The target is a DUF3630 domain-containing protein from Gammaproteobacteria, possibly just one domain of it, and the starting design is a helical minibinder of 66 residues.

Target: MSTNSYSFKINSTVAKAHKQLNIESINPNIDWDSFLSFSQWLIDIIDGHFISHDLGADLHRVSFEFEETRLVLTFEENSDSVWIELDNNADIDVLTFICQLLKSYE

Starting design: QEEEEEEEEEEYRLFIEFLRRHRLARIARRLYNRLRRRGDLSRYEQRFARELRDFLEEVEAEEAAQ

Computed backbone of the complex, before any changes:
Amino acid sequence: MSTNSYSFKINSTVAKAHKQLNIESINPNIDWDSFLSFSQWLIDIIDGHFISHDLGADLHRVSFEFEETRLVLTFEENSDSVWIELDNNADIDVLTFICQLLKSYE
Amino acid sequence: QEEEEEEEEEEYRLFIEFLRRHRLARIARRLYNRLRRRGDLSRYEQRFARELRDFLEEVEAEEAAQ
């Protein structure tokens, strides 16, 4: 039985302006160690495909794929910021769709 | 205010368009079931649910014809 279930809010103003989708007010709260579990849950609810994760000094990045488009979900430790961005110069339509899909789960 | 409503309507249309173009039936089914479980839908949500149902019926009809 899965016990991982989160609520959140999407900052759509940032998604439109900066090609990045900020995820705020995550409950239960996450930190560096729990970010991976949150990421796996989030990717699953959008039917994405987990690829890998990478631990930097201040950034924890999880790479995933959605509709043949590579994306990155990032946690920044100093600010506890979480966002999704396109991994390359891919079509912004995918990020826009994911934004709207996640808003429907808020 | 009217420009904001037109922008929201276009975002809704683009969402349905993307969903149909990529044939995202699993996501559509999940969203549809979620709306049905709430039981108290606004007129906007009822329209959205009908759009999802129409798409899902088209997918099922295509699969039945194969």

Every structure and every change in binding here comes from computation, not measurement.

The binder meets the target with its first two helices and the loop between them. From helix 1, F15 lies against target F97, Q100 and L101, and F18 against target F66, D93, V94 and F97. Binder E11 hydrogen-bonds to target Q100 through backbone, R21 forms a salt bridge with target D93, and H22 touches target E67. The binder's loop residue L24 rests on target E67 and F97. From helix 2, I27, L31 and R34 cover target F66, L101 and Y105, while R26 and R30 pair with target D47. All mutations below are in the binder.

Is a mutant with F18→Y, L24→E and R26→Y predicted to bind more tightly than the starting design?

Result: No, predicted binding is far weaker. The mutant cannot be placed reliably on the target, so its contacts are unknown. A hydroxyl at 18 and a charge at 24 may suit the greasy surface around target F97 poorly, and tyrosine cannot keep R26's salt bridge to target D47. Any of these could be responsible.

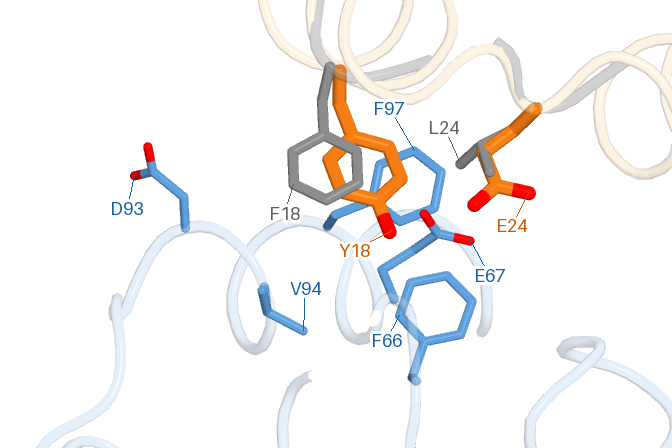
F18→Y and L24→E, laid onto the earlier pose by target F66, E67, D93, V94 and F97, with old side chains gray, new ones orange and target residues blue. Here and below, any dashes link polar atoms that lie close in one sampled model; the text follows the consensus of the predictions, so the two can differ.

If the starting design instead acquires E17→A and D40→G, which way does predicted binding move?

Result: Probably nowhere. Neither E17 in helix 1 nor D40 in a loop holds a steady contact with the target, and neither do their replacements. The starting design stays.

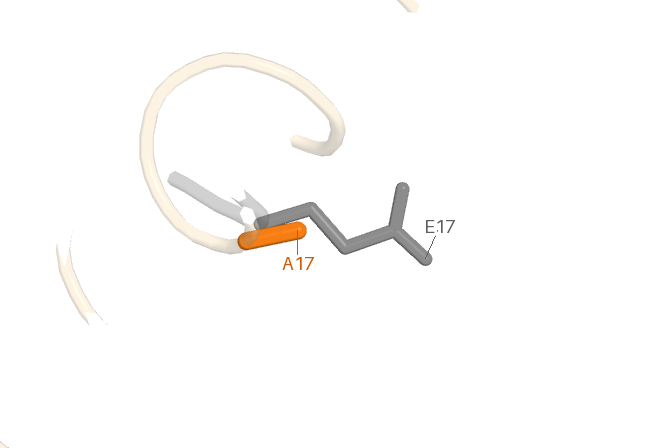
E17→A, with no target residue near enough to draw.

What do Y12→N, A49→V and V59→E do to target engagement?

Result: Engagement is predicted to strengthen, and this mutant becomes the best design so far. N12 in helix 1 grazes target Q100, where Y12 had no steady contact, while 49 and 59 in helix 3 remain off the interface. Binder L19 gains contact with target F97 and R34 hydrogen-bonds to target S104, although L31 leaves target L101. The binder may sit a little differently, but no single mutation can be credited.

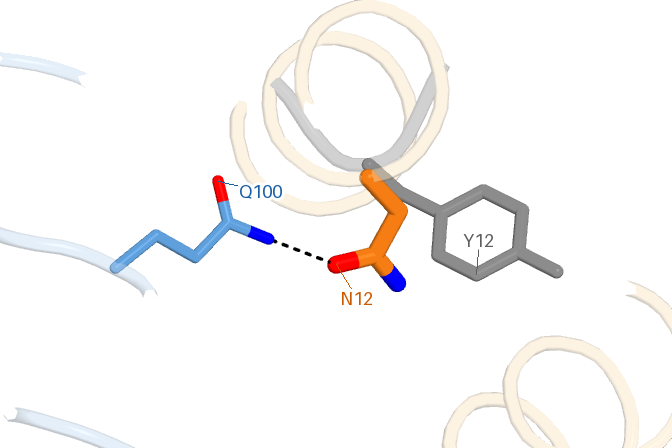
Y12→N beside target Q100.

Does binding get worse or better when E7→N and F15→M are added?

Result: Much worse, by prediction, so both are dropped. Position 7 is off the interface either way. M15 still reaches target Q100 and L101 but loses F97, suggesting that a flexible methionine cannot replace ring-against-ring packing. Binder E11 also trades its hydrogen bond to target Q100 for a salt bridge with target K103.

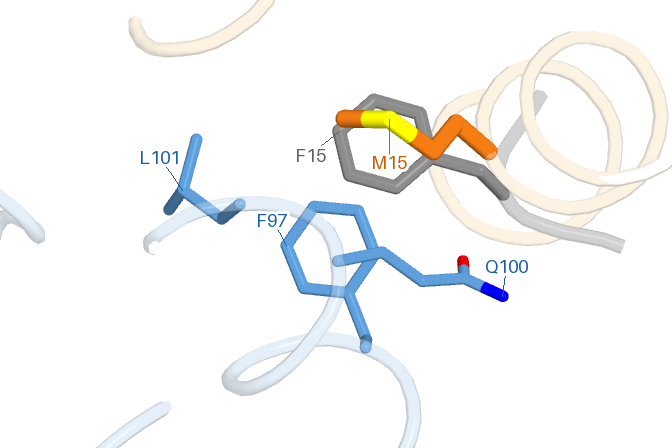
F15→M among target F97, Q100 and L101.

What would you expect from applying R34→H and D40→G?

Result: Expect stronger binding, probably; this is now the best design so far. H34 in helix 2 keeps the contact with target Y105 but gives up arginine's hydrogen bonds to target S104. Binder L31 now touches that serine, and R30 bonds to the backbone of target D44, while R21 loses its salt bridge and I27 slips off target F97. A compact ring may suit the target's tyrosine. D40→G, still making no contact, was neutral alongside E17→A, which points toward H34 without isolating it.

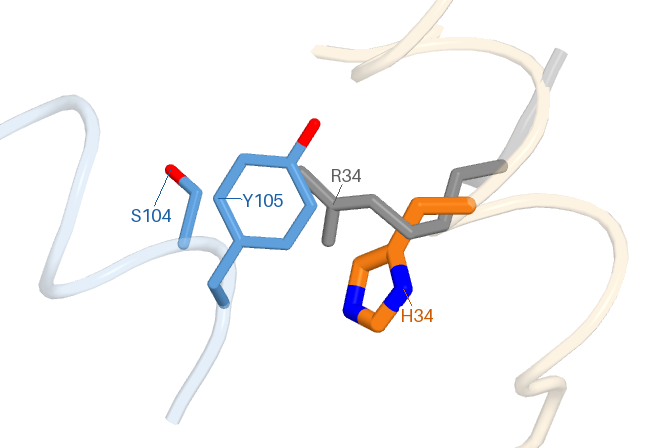
R34→H next to target S104 and Y105.

Does a mutant with E7→R and N33→E bind more tightly than the best design so far?

Result: No, predicted binding is essentially unchanged, and neither is kept. These positions, in helices 1 and 2, have no lasting target contact, so the altered charges apparently find no partner. Binder E11 loses a recently gained salt bridge to target K16 at no evident cost.

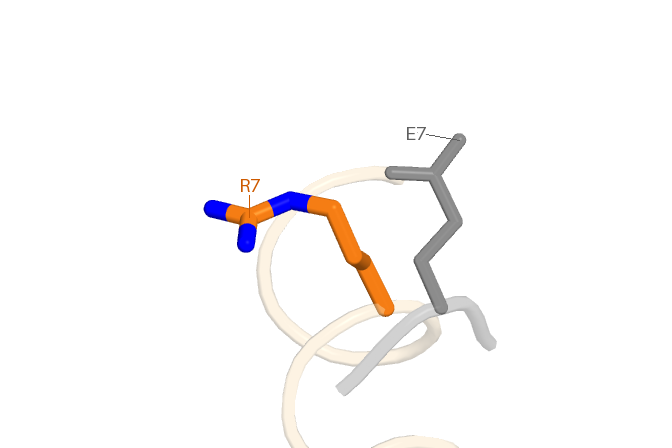
E7→R, with no target residue in drawing range.

Suppose the best design so far acquires Q1→S and Y44→V: in which direction does binding move?

Result: Upward, the prediction says, and both are carried forward. Neither the binder's first residue nor position 44 in helix 3 touches the target steadily, before or after. Yet binder E11 regains its backbone hydrogen bond to target Q100, and I27 returns to target F97. The effect is presumably indirect, and the contacts do not reveal its cause.

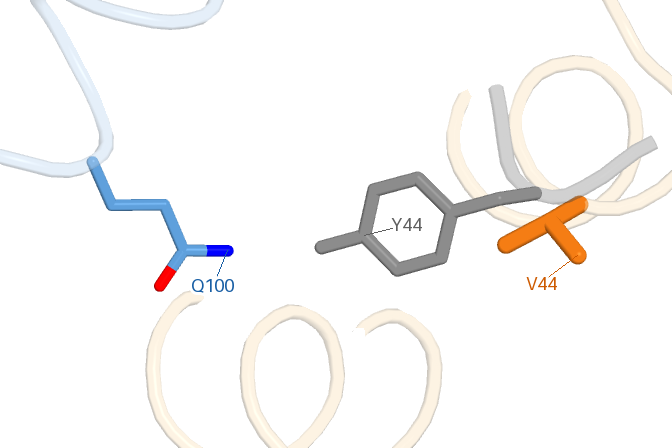
Y44→V, shown with target Q100.

What consequence would you predict for F18→Y, L24→S and F48→L?

Result: Probably far weaker engagement, with no dependable placement on the target, so the mutant is set aside. Tyrosine again brings a hydroxyl to the pocket by target F66 and V94, and serine offers little of leucine's nonpolar surface to target F97. F48 in helix 3 had no target contact but might support the fold. Their separate costs are unknown.

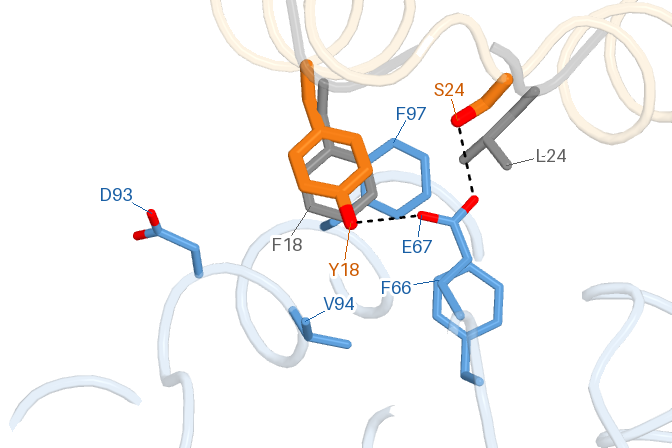
F18→Y and L24→S with target F66, E67, D93, V94 and F97.

Is binding worse or better with E6→A and E7→R?

Result: Most likely neither, and the mutant is not adopted. This early part of helix 1 stays clear of the target, so its charge seems to matter little.

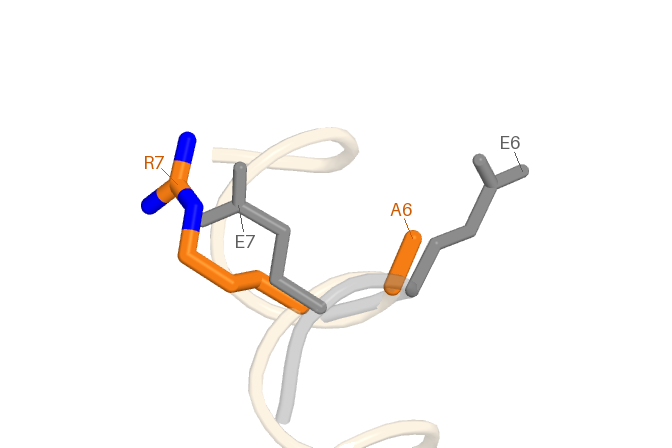
E6→A and E7→R, without any target residue close enough to show.

What should we expect if L14→V and R37→G are applied?

Result: Expect roughly unchanged binding; the best design so far stands. Although 14 neighbors binder F15 and 37 follows H34 along helix 2, neither engages the target, and shortening them removes no contact.

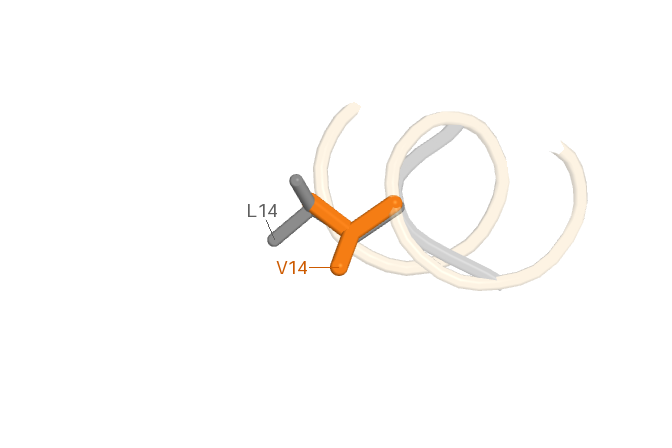
L14→V, with no target residue drawn nearby.

Do A25→K and L56→V make the binder hold the target more tightly?

Result: No, computed binding stays about level, and neither is retained. Position 25 lies between the binder's contact residues L24 and R26, yet even a long lysine there finds no steady partner. Position 56 in helix 3 also stays off the interface.

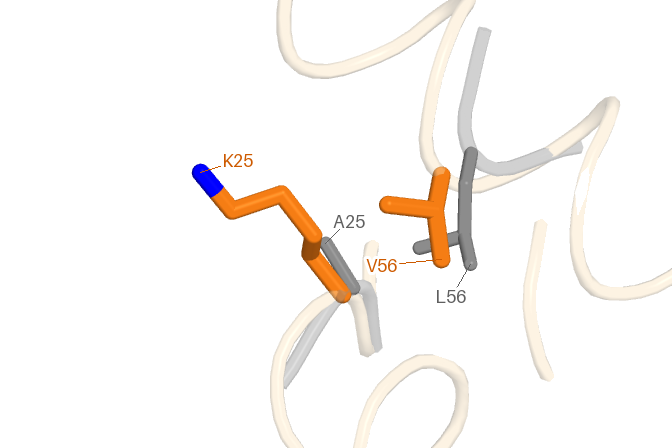
A25→K and L56→V, too far from the target for its residues to appear.

If the best design so far takes on N12→Y, A25→K and R38→K, where does binding go?

Result: It is predicted to stay flat, so nothing is carried forward. N12, which by now hydrogen-bonds to target Q100, gives way to a tyrosine that only brushes it, and binder E11 loses its bond there too. K38 skims target S104 as R38 did, and K25 reaches nothing. The hydrogen bonds to target Q100 therefore look dispensable.

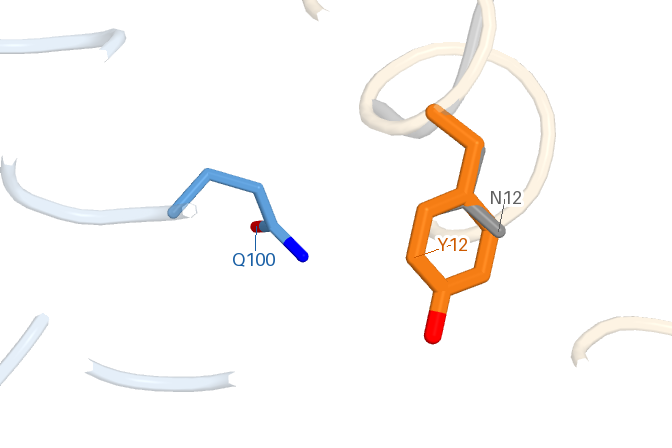
N12→Y beside target Q100.

How is engagement affected by L24→V and L31→I?

Result: It is predicted to fall sharply, and both are rejected. No trustworthy pose emerges. L24 lay against target E67 and F97, and L31 against target S104 and Y105. Both replacements remain hydrophobic but branch closer to the backbone, and valine is shorter, so shape plausibly matters at one or both sites.

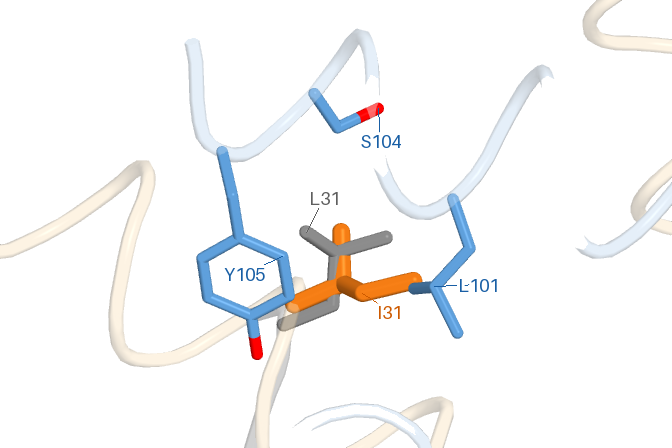
L31→I, overlaid on the earlier pose with target L101, S104 and Y105.

Does binding get worse or better with E9→L, N12→Y and H34→Y?

Result: Most likely neither, so the best design so far is unchanged. Position 9 makes no contact. Y12 leans on target Q100 while the hydrogen bonds from binder 11 and 12 disappear, again without apparent penalty. Y34 meets target Y105 as histidine did, suggesting that either ring serves.

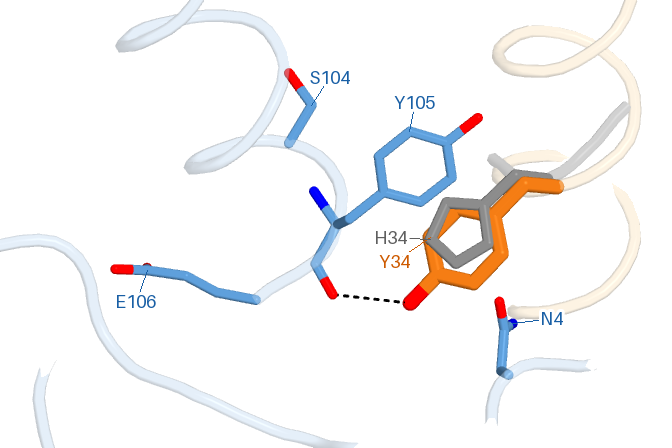
H34→Y with target N4, S104, Y105 and E106.

What would you expect of a mutant carrying H22→N and L24→Y?

Result: Expect much weaker binding, likely; it is discarded. N22 loses histidine's contact with target E67. Y24 keeps leucine's partners and adds target F66, but binder F18 comes away from target F66 and V94, and N12 loses its hydrogen bond. The larger ring may crowd F18 out of place, though the loss at 22 could also contribute.

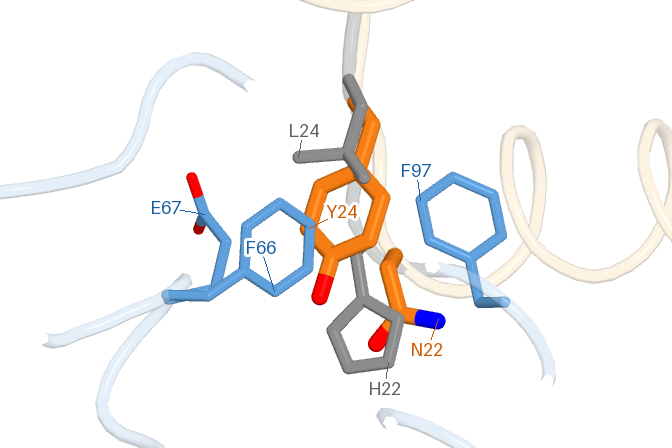
H22→N and L24→Y near target F66, E67 and F97.

Is binding tighter with F15→R and I27→L?

Result: No, it is predicted to be far weaker, with no reliable bound arrangement, and neither is kept. Arginine brings a charge where F15 covered target F97 and L101. Leucine reshapes position 27, where isoleucine fitted among target D47, F66, F97 and L101. Losing the ring at 15 fits the methionine outcome, but 27 may share the blame.

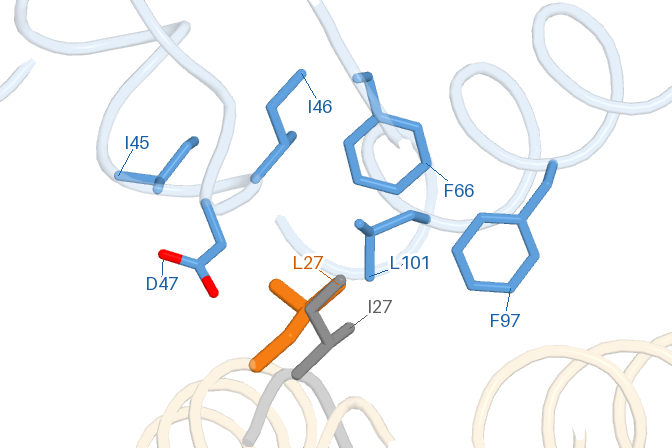
I27→L amid target I45, I46, D47, F66, F97 and L101.

The best design overall carries Q1→S, Y12→N, R34→H, D40→G, Y44→V, A49→V and V59→E. It is predicted to bind far better than the start, with a confidently modelled interface.

Final design: SEEEEEEEEEENRLFIEFLRRHRLARIARRLYNHLRRRGGLSRVEQRFVRELRDFLEEEEAEEAAQ

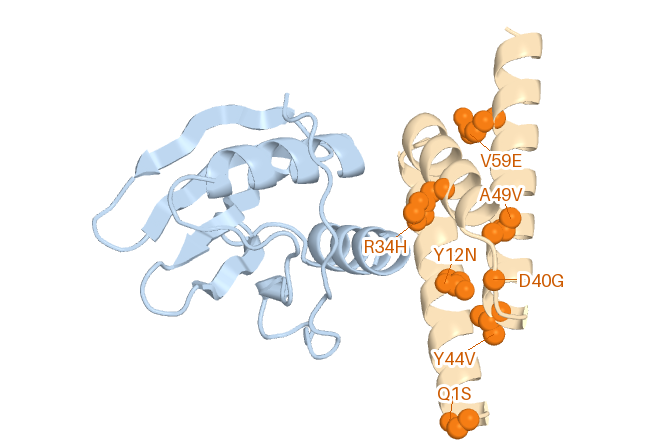
The final complex, with the target pale blue, the binder pale orange and side chains that differ from the start as orange spheres.

The predictions favor a closely fitted hydrophobic cover over target F66, V94, F97 and L101. The binder supplies it with phenylalanines at 15 and 18, leucines at 19 and 24, and isoleucine at 27, while L31 extends it to target S104 and Y105. Around the rim, the favored designs have H22 against target E67, R26 paired with target D47, R30 by target D44 and I45, and histidine or tyrosine at 34 against target Y105. The hydrogen bonds from binder 11 and 12 to target Q100 appear optional, and positions off the interface are mostly tolerant, sometimes helping indirectly.

What the predictions argue against is adding charge or polarity to the hydrophobic cover, removing the ring at 15, or changing the size and branching of its aliphatic side chains. Every mutant altered at 15, 18, 24, 27 or 31 is predicted to bind far more weakly, though each carries more than one mutation, so the case is stronger for preserving the cluster than for any one member.